# Tuning a minibinder against a DUF1877 protein

The starting design is a 64-residue minibinder that lays two helices against a DUF1877 domain-containing protein from Actinoplanes. Nothing here is measured experimentally: both the structures and the binding outcomes are computed predictions.

Target sequence: MPITDYFTAADDRSALAGLAEGPIAAGMPTLESKNLDPVVNLGTLESLLTGMSYDEVIEGPRQGDLISDPEASPESHIVAVTDRLRDALVAADDARLVETAARWSRTEELEGTDPDGLAGFLRDLAALAREGGESHLYCWWAL

Starting binder: GYKIDFHKLYLELKRDYPFFGSALAAYVVLHAQFKHKVFDTEEEAEAKYQELYNFLAEVVKALQ

Here is the predicted structure of the unmutated complex.
Amino acid sequence: MPITDYFTAADDRSALAGLAEGPIAAGMPTLESKNLDPVVNLGTLESLLTGMSYDEVIEGPRQGDLISDPEASPESHIVAVTDRLRDALVAADDARLVETAARWSRTEELEGTDPDGLAGFLRDLAALAREGGESHLYCWWAL
Amino acid sequence: GYKIDFHKLYLELKRDYPFFGSALAAYVVLHAQFKHKVFDTEEEAEAKYQELYNFLAEVVKALQ
Repeated sequence: MPITDYFTAADDRSALAGLAEGPIAAGMPTLESKNLDPVVNLGTLESLLTGMSYDEVIEGPRQGDLISDPEASPESHIVAVTDRLRDALVAADDARLVETAARWSRTEELEGTDPDGLAGFLRDLAALAREGGESHLYCWWAL
Repeated sequence: GYKIDFHKLYLELKRDYPFFGSALAAYVVLHAQFKHKVFDTEEEAEAKYQELYNFLAEVVKALQ
């Protein structure tokens, strides 16, 4: 089950400081998680939270962008999270996050995932995004 | 034109290979490379889809 830790950094270069040993070891604000991938799972999340279609989300800037070089770092990766998702998380109240988590738990790719656990993750991710201000969100993805 | 349905690709691989998570890095690279590619015919898009599926399936098998 892959490690999918979410963190904030001012820019892509700063985010890369977390590549080798993870964002926690690098001293960056981090939300630990597992098996919540930053491309498909966060793409469906963004679609649900913003009301945009999934196809529209995946065409957006930064969506699914691999910041790290996979040839140089084959065992761990840093993927960008969109600023649109960051802003939507910051703007959402608790009821919106809980409703979104329930819908997210019913997507095919997350079938069987506890919706209360996803609600906790969304609250924590929104708090991380809010505390980061204008910083970008990233995912450290380790096998 | 016709595009590769990457969401369908992800779901099929996850269904067919429970350990597909080990190959997600390869998926991300291919997604970035081909997400905007538009094919003239459905047959061409399907052929590329099958090529990507087969490649990712081999990556999963190699990592098991």

Helix 1 of the binder faces a largely acidic surface. Its His7, Tyr10, Leu11 and Lys14 gather around the target's Glu109, and Tyr10 also hydrogen bonds to target Asp37. Helix 2 covers greasier ground, including target Val39, Val40, Pro70 and Trp141. In the binder's loops, Lys3 forms a salt bridge with target Glu59, and Lys35 hydrogen bonds to the backbone of target Gln63.

Each trial changes the best binder so far, the incumbent, and is judged against it.

## Around target Val40 and Glu109

Trial 1 is Y10D, and when it is modeled, the complex is destabilized. The binder's Tyr10 hydrogen bonds to target Asp37 and rests against target Val40 and Glu109, whereas the variant cannot be placed reliably. A likely reason is that aspartate gives up the ring and puts a negative charge between two acids.

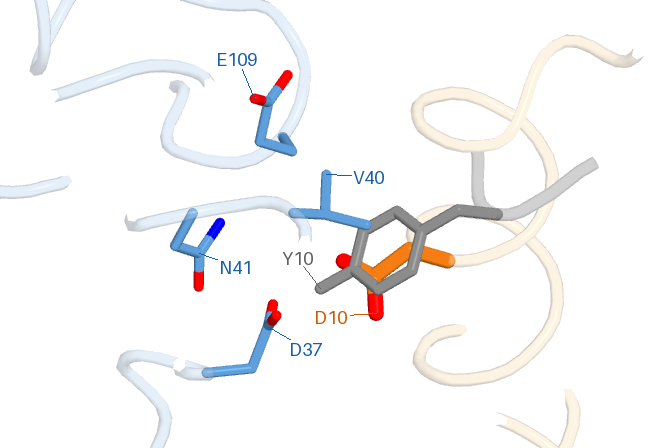
Y10D beside target Asp37, Val40, Asn41 and Glu109, with the old side chain in gray, the new one in orange and target residues in blue. The close-ups each come from a single predicted structure, whose polar contacts are dashed; the description keeps to bonds found in a majority of the models.

Trial 2 combines K3E and Y27E, and its predicted affinity is lower than the incumbent's. The first change reverses the charge that pairs with target Glu59, and the second replaces a ring lying on target Val40 with an acid. Either could hurt, and the variant has no dependable pose to inspect.

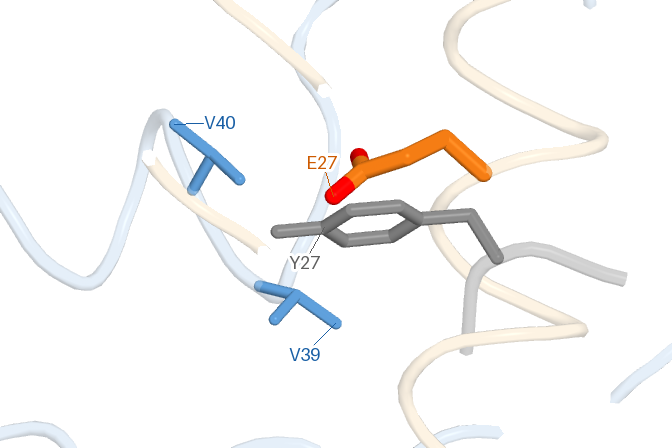
Y27E beside target Val39 and Val40.

Trial 3 makes H7K and S22L, which in silico should raise affinity. Lys7 keeps the histidine's packing against target Tyr54 and turns the hydrogen bond with target Glu109 into a salt bridge. Leu22, on helix 2, only grazes target Leu143, as the serine does. The charge pair seems the likelier cause, though neither change is tested alone. Both are carried forward.

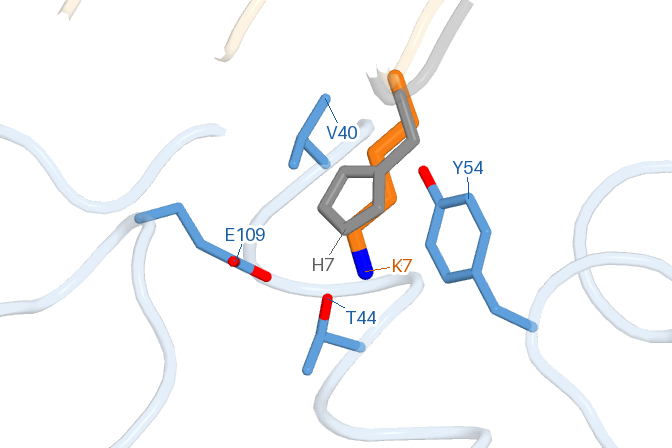
H7K among target Val40, Thr44, Tyr54 and Glu109.

Trial 4 is Y10L, and the predicted binding outcome against the new incumbent is a loss. Leucine still meets target Val40, but loses the hydrogen bond to target Asp37 and the contact with target Glu109. Hydrophobicity alone appears insufficient here, since tyrosine also supplies reach and a polar tip.

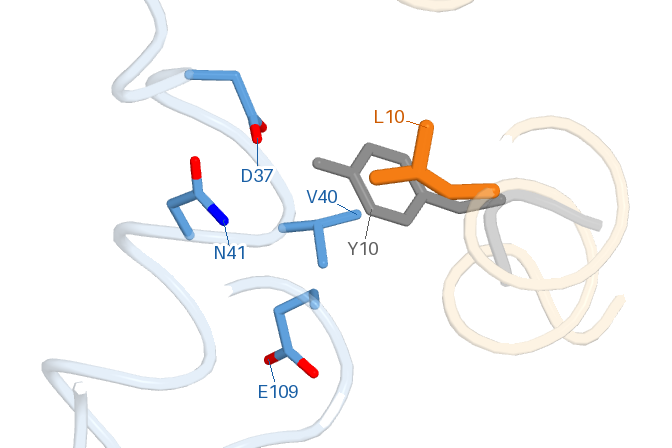
Y10L beside target Asp37, Val40, Asn41 and Glu109.

## The acidic patch and the neighborhood of target Trp141

Trial 5 pairs L11K with L24M, and the modeled complex is less stable. Lys11 keeps the leucine's contacts with target Glu108 and Glu109 and adds salt bridges to both. On helix 2, Met24 stays on target Trp141 and also reaches target Asp37. These contacts look favorable and do not explain the result, so be wary of judging a design by its salt bridges.

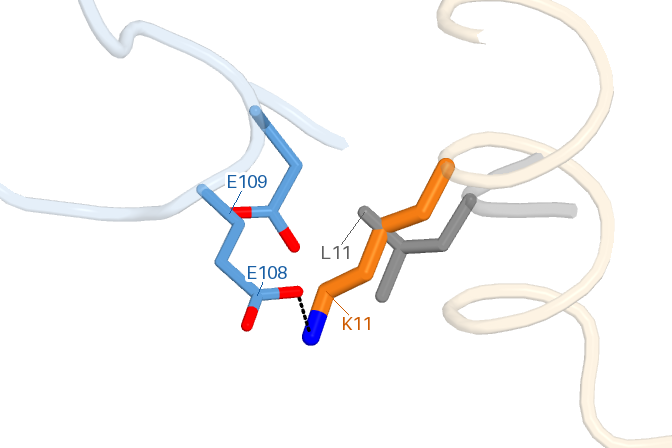
L11K beside target Glu108 and Glu109.

Trial 6, L24D with H31S, seems from the prediction to bind less tightly than the incumbent. Asp24 touches target Pro2 as well as Trp141, but Ser31 hardly reaches target Val39, which the histidine rests against. The binder's Val28 also loses that valine, and Lys14 loses its hydrogen bond to the backbone of target Glu109. Thinner packing may therefore matter as much as the new acid.

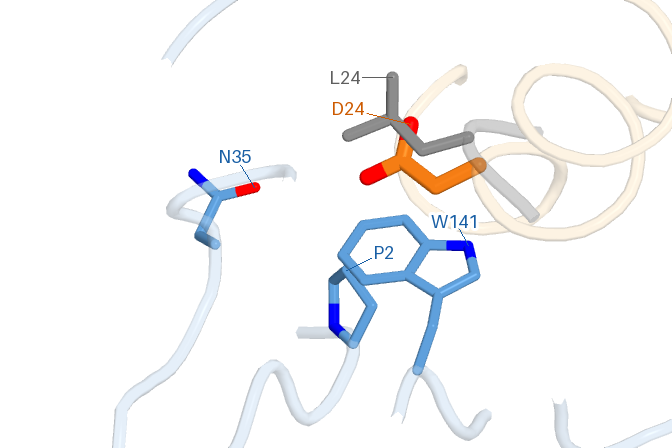
L24D beside target Pro2, Asn35 and Trp141.

Trial 7 makes Y10K and V29N, which by computation should lower affinity sharply. No trustworthy pose emerges. Lysine might seem a match for the nearby acids, but it removes the tyrosine ring from target Val40, while asparagine puts a polar group where Val29 meets target Pro70. The blame cannot be divided, although the result agrees with the other replacements of Tyr10.

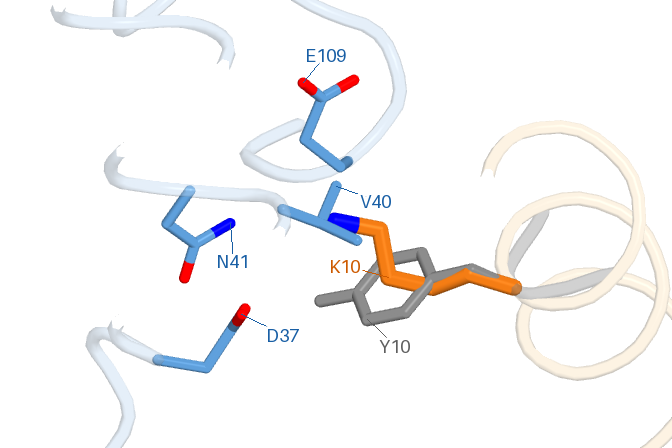
Y10K, with the variant laid onto the earlier design's pose, beside target Asp37, Val40, Asn41 and Glu109.

Trial 8 brings R15K and G21Y, and the computed outcome is a gain in binding. Position 15, on helix 1, makes no lasting target contact with either side chain. On helix 2, Gly21 only brushes target Pro2, whereas Tyr21 lies against target Pro2 and Leu143. Covering these nonpolar residues plausibly drives the gain, though the change is not isolated. Elsewhere, Lys7 gains a hydrogen bond to target Thr44, and Lys14 loses its bond to the target backbone. Both changes join the incumbent.

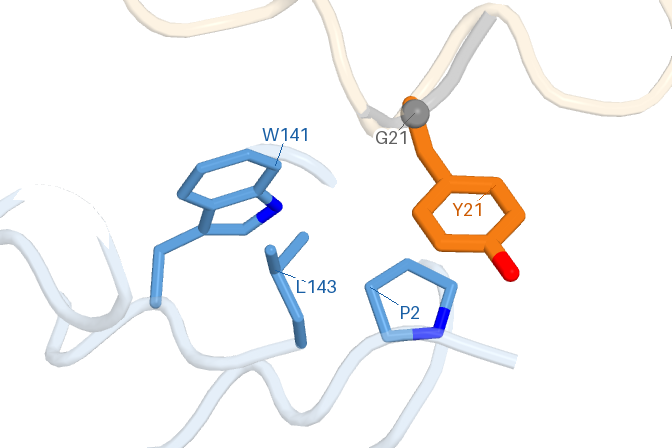
G21Y, with the old binder laid onto the new pose, beside target Pro2, Trp141 and Leu143.

Trial 9 is A25G with V28I, and in the model the complex is greatly stabilized. Ala25 sits against target His77 and Trp141, which Gly25 scarcely touches. Meanwhile, position 28 trades valine's contact with target Val39 for isoleucine's with target Pro38 and Trp141. The binder's His31 gains packing on target Val39 and Gly64, and Tyr10 on target Glu109, while His36 leaves target Glu59. Shrinking one side chain and enlarging another a turn away may let helix 2 seat better. The pair is carried forward.

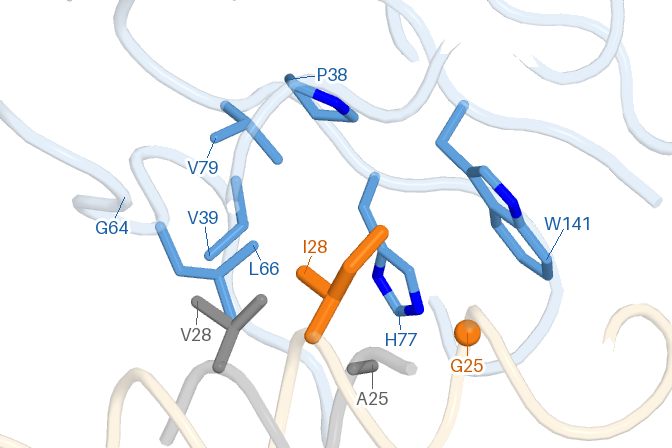
V28I and A25G among target Pro38, Val39, His77 and Trp141.

## Target Glu109 and the surface from Pro38 to Leu66

Trial 10 is K7N, and its affinity is predicted to be far below the incumbent's. Lys7 lies along target Tyr54 and pairs with target Glu109, while the variant has no convincing bound position. Asparagine is short and neutral, so it probably can do neither job. This single change supports the idea that lysine matters in trial 3.

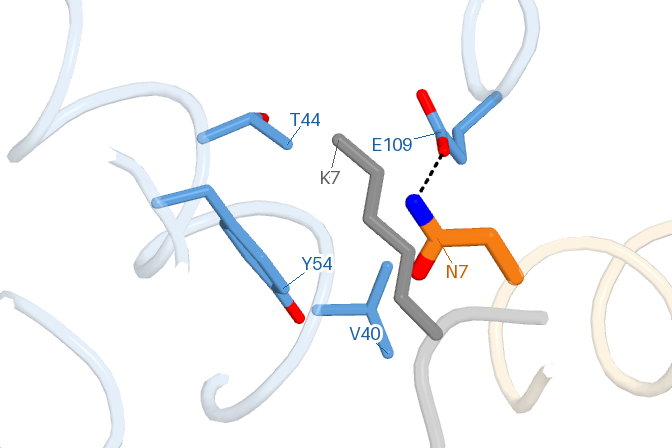
K7N among target Val40, Thr44, Tyr54 and Glu109.

Trial 11 makes I28S and V29F, which in silico should weaken binding greatly. Ser28 finds a hydrogen bond to the backbone of target Gly64 but gives up the packing on target Pro38 and Trp141. Phe29 keeps target Pro70 and exchanges target His77 for Leu66. The binder's Tyr10, Tyr21 and His31 also shed contacts. The polar bond seems poor payment for the isoleucine, though the bulky phenylalanine may contribute.

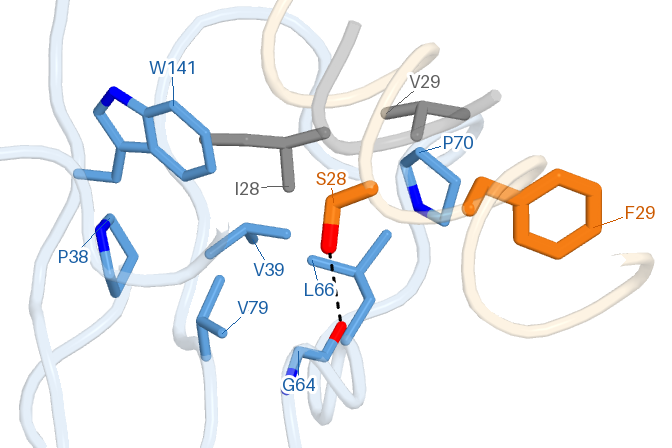
I28S and V29F among target Pro38, Gly64, Leu66, Pro70 and Trp141.

Trial 12 is A32V, a predicted loss relative to the incumbent. Ala32, farther along helix 2, nestles against target Leu66, yet the larger valine only skims target Gly64, Asp65 and Leu66. The neighboring His31 also comes off target Gly64. Perhaps a branched side chain keeps this end of the helix from settling.

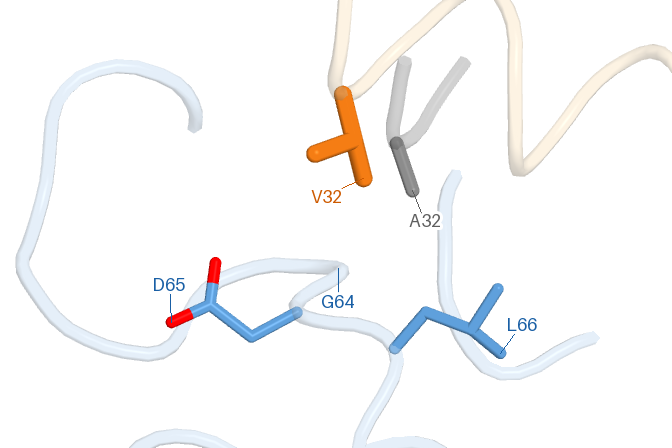
A32V beside target Gly64, Asp65 and Leu66.

Trial 13 combines L11V and I28R, and modeling gives a destabilized complex. Val11 retains target Glu108 and Glu109. Arg28 leaves target Pro38, forms a salt bridge with target Asp37 and lies across target Val39, Leu66 and Trp141. Lys15 also pairs with target Glu108. However, Tyr10 loses its hydrogen bond to target Asp37 and Lys7 its salt bridge to target Glu109, so the new charge pairs may come at the expense of better interactions.

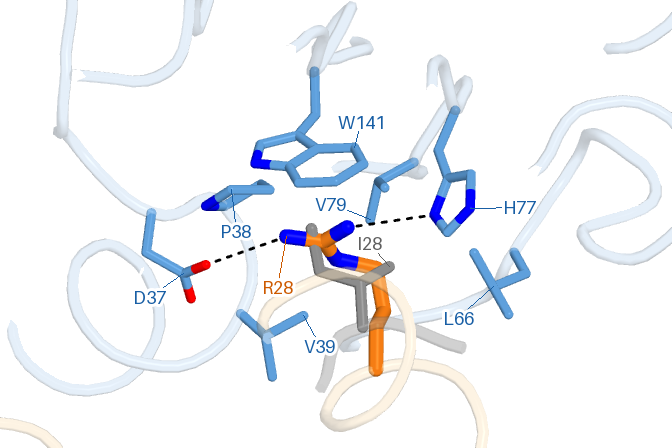
I28R among target Asp37, Pro38, Val39, Leu66 and Trp141.

## The rim of target Trp141

Trial 14 is L24E, and its computed affinity is higher than the incumbent's. Like leucine, Glu24 contacts target Asp37 and Trp141, but it adds a hydrogen bond to the tryptophan. That bond apparently outweighs the like charge of the nearby aspartate. The shorter Asp24 of trial 6 makes no such bond, which suggests that reach matters. The change is kept.

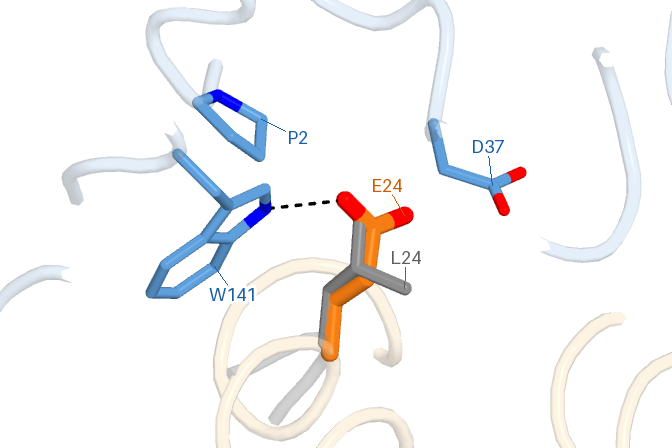
L24E beside target Pro2, Asp37 and Trp141.

Trial 15 makes E24Q and H31Y, which in silico should leave affinity about the same. Gln24 keeps the hydrogen bond to target Trp141, adds one to target Asn35 and removes the like charge beside target Asp37. Tyr31 preserves the packing on target Val39 and Gly64 and bonds to target Gln63. The contacts do not explain why these additions bring no net benefit. The incumbent stays.

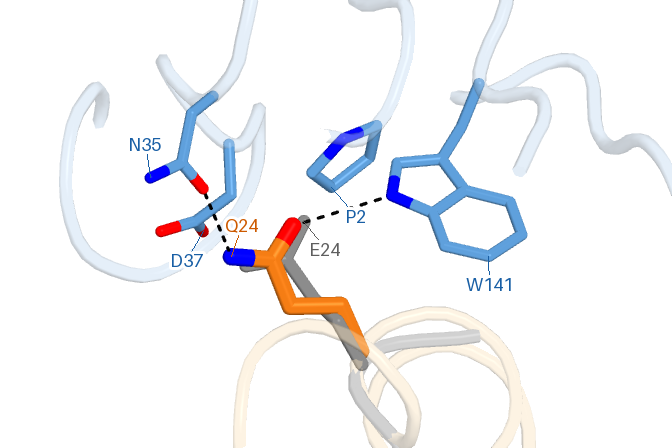
E24Q beside target Pro2, Asn35, Asp37 and Trp141.

Trial 16 pairs L11I with Y21F, and the predicted outcome is a wash. Phe21 covers target Met1, Pro2 and Leu143 just as tyrosine does, suggesting that the ring matters more than the hydroxyl. Ile11 keeps target Glu108 but loses Glu109, and the binder's Lys14 switches from packing on that residue to bonding with its backbone. Neither change is kept.

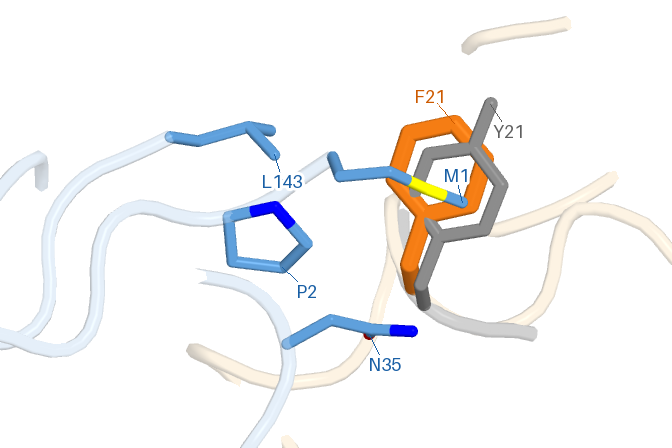
Y21F beside target Met1, Pro2, Asn35 and Leu143.

Trial 17 is E24L with I28G, and the modeled complex is strongly destabilized. Leu24 still touches target Trp141 but cannot hydrogen bond to it, undoing trial 14. Gly28 loses target Pro38 and makes only glancing contact with target Leu66 and Trp141. Together, the changes probably deprive the tryptophan of both a polar partner and nonpolar cover.

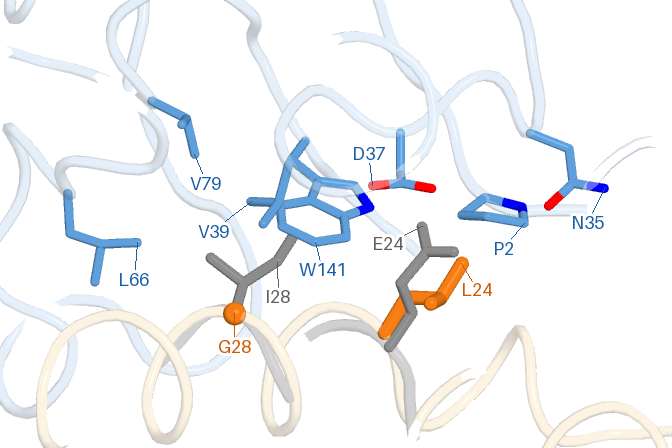
E24L and I28G among target Asp37, Val39, Leu66 and Trp141.

## The whole interface

The best design is the one from trial 14, carrying H7K, R15K, G21Y, S22L, L24E, A25G and V28I. It is predicted to bind far better than the start, and its interface is modeled with confidence.

Final binder: GYKIDFKKLYLELKKDYPFFYLAEGAYIVLHAQFKHKVFDTEEEAEAKYQELYNFLAEVVKALQ

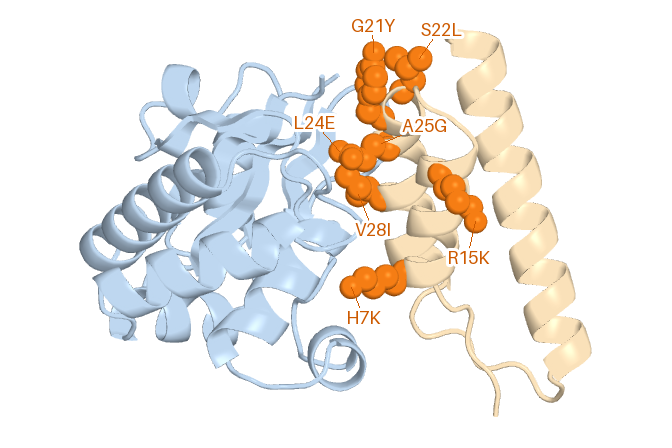
The whole final complex, with the target in pale blue, the binder in pale orange and side chains that differ from the start as orange spheres.

On helix 1, the predictions favor a long, positive side chain at position 7, reaching target Thr44, Tyr54 and Glu109, and a tyrosine at position 10, spanning target Asp37, Val40 and Glu109. Leucine suits position 11, with isoleucine apparently tolerated. In the loops, the best design keeps Lys3 and Lys35 paired with target Glu59 and Asp65, respectively.

On helix 2, they favor an aromatic ring at position 21 over target Met1, Pro2 and Leu143, and a polar side chain at 24 long enough to hydrogen bond to target Trp141, either glutamate or seemingly glutamine. Isoleucine at 28, together with glycine at 25, suits the surface at target Pro38 and Trp141. Tyr27, Val29, a ring at 31 and a small alanine at 32 complete the binder's face, although several of these preferences rest on paired changes.

The predictions argue against replacing Tyr10, putting a short neutral residue at 7, making 28 tiny or polar, or placing valine at 32. They also discourage adding positive charge merely because the target is acidic, since variants with extra salt bridges from positions 11 and 28 are both expected to bind less well.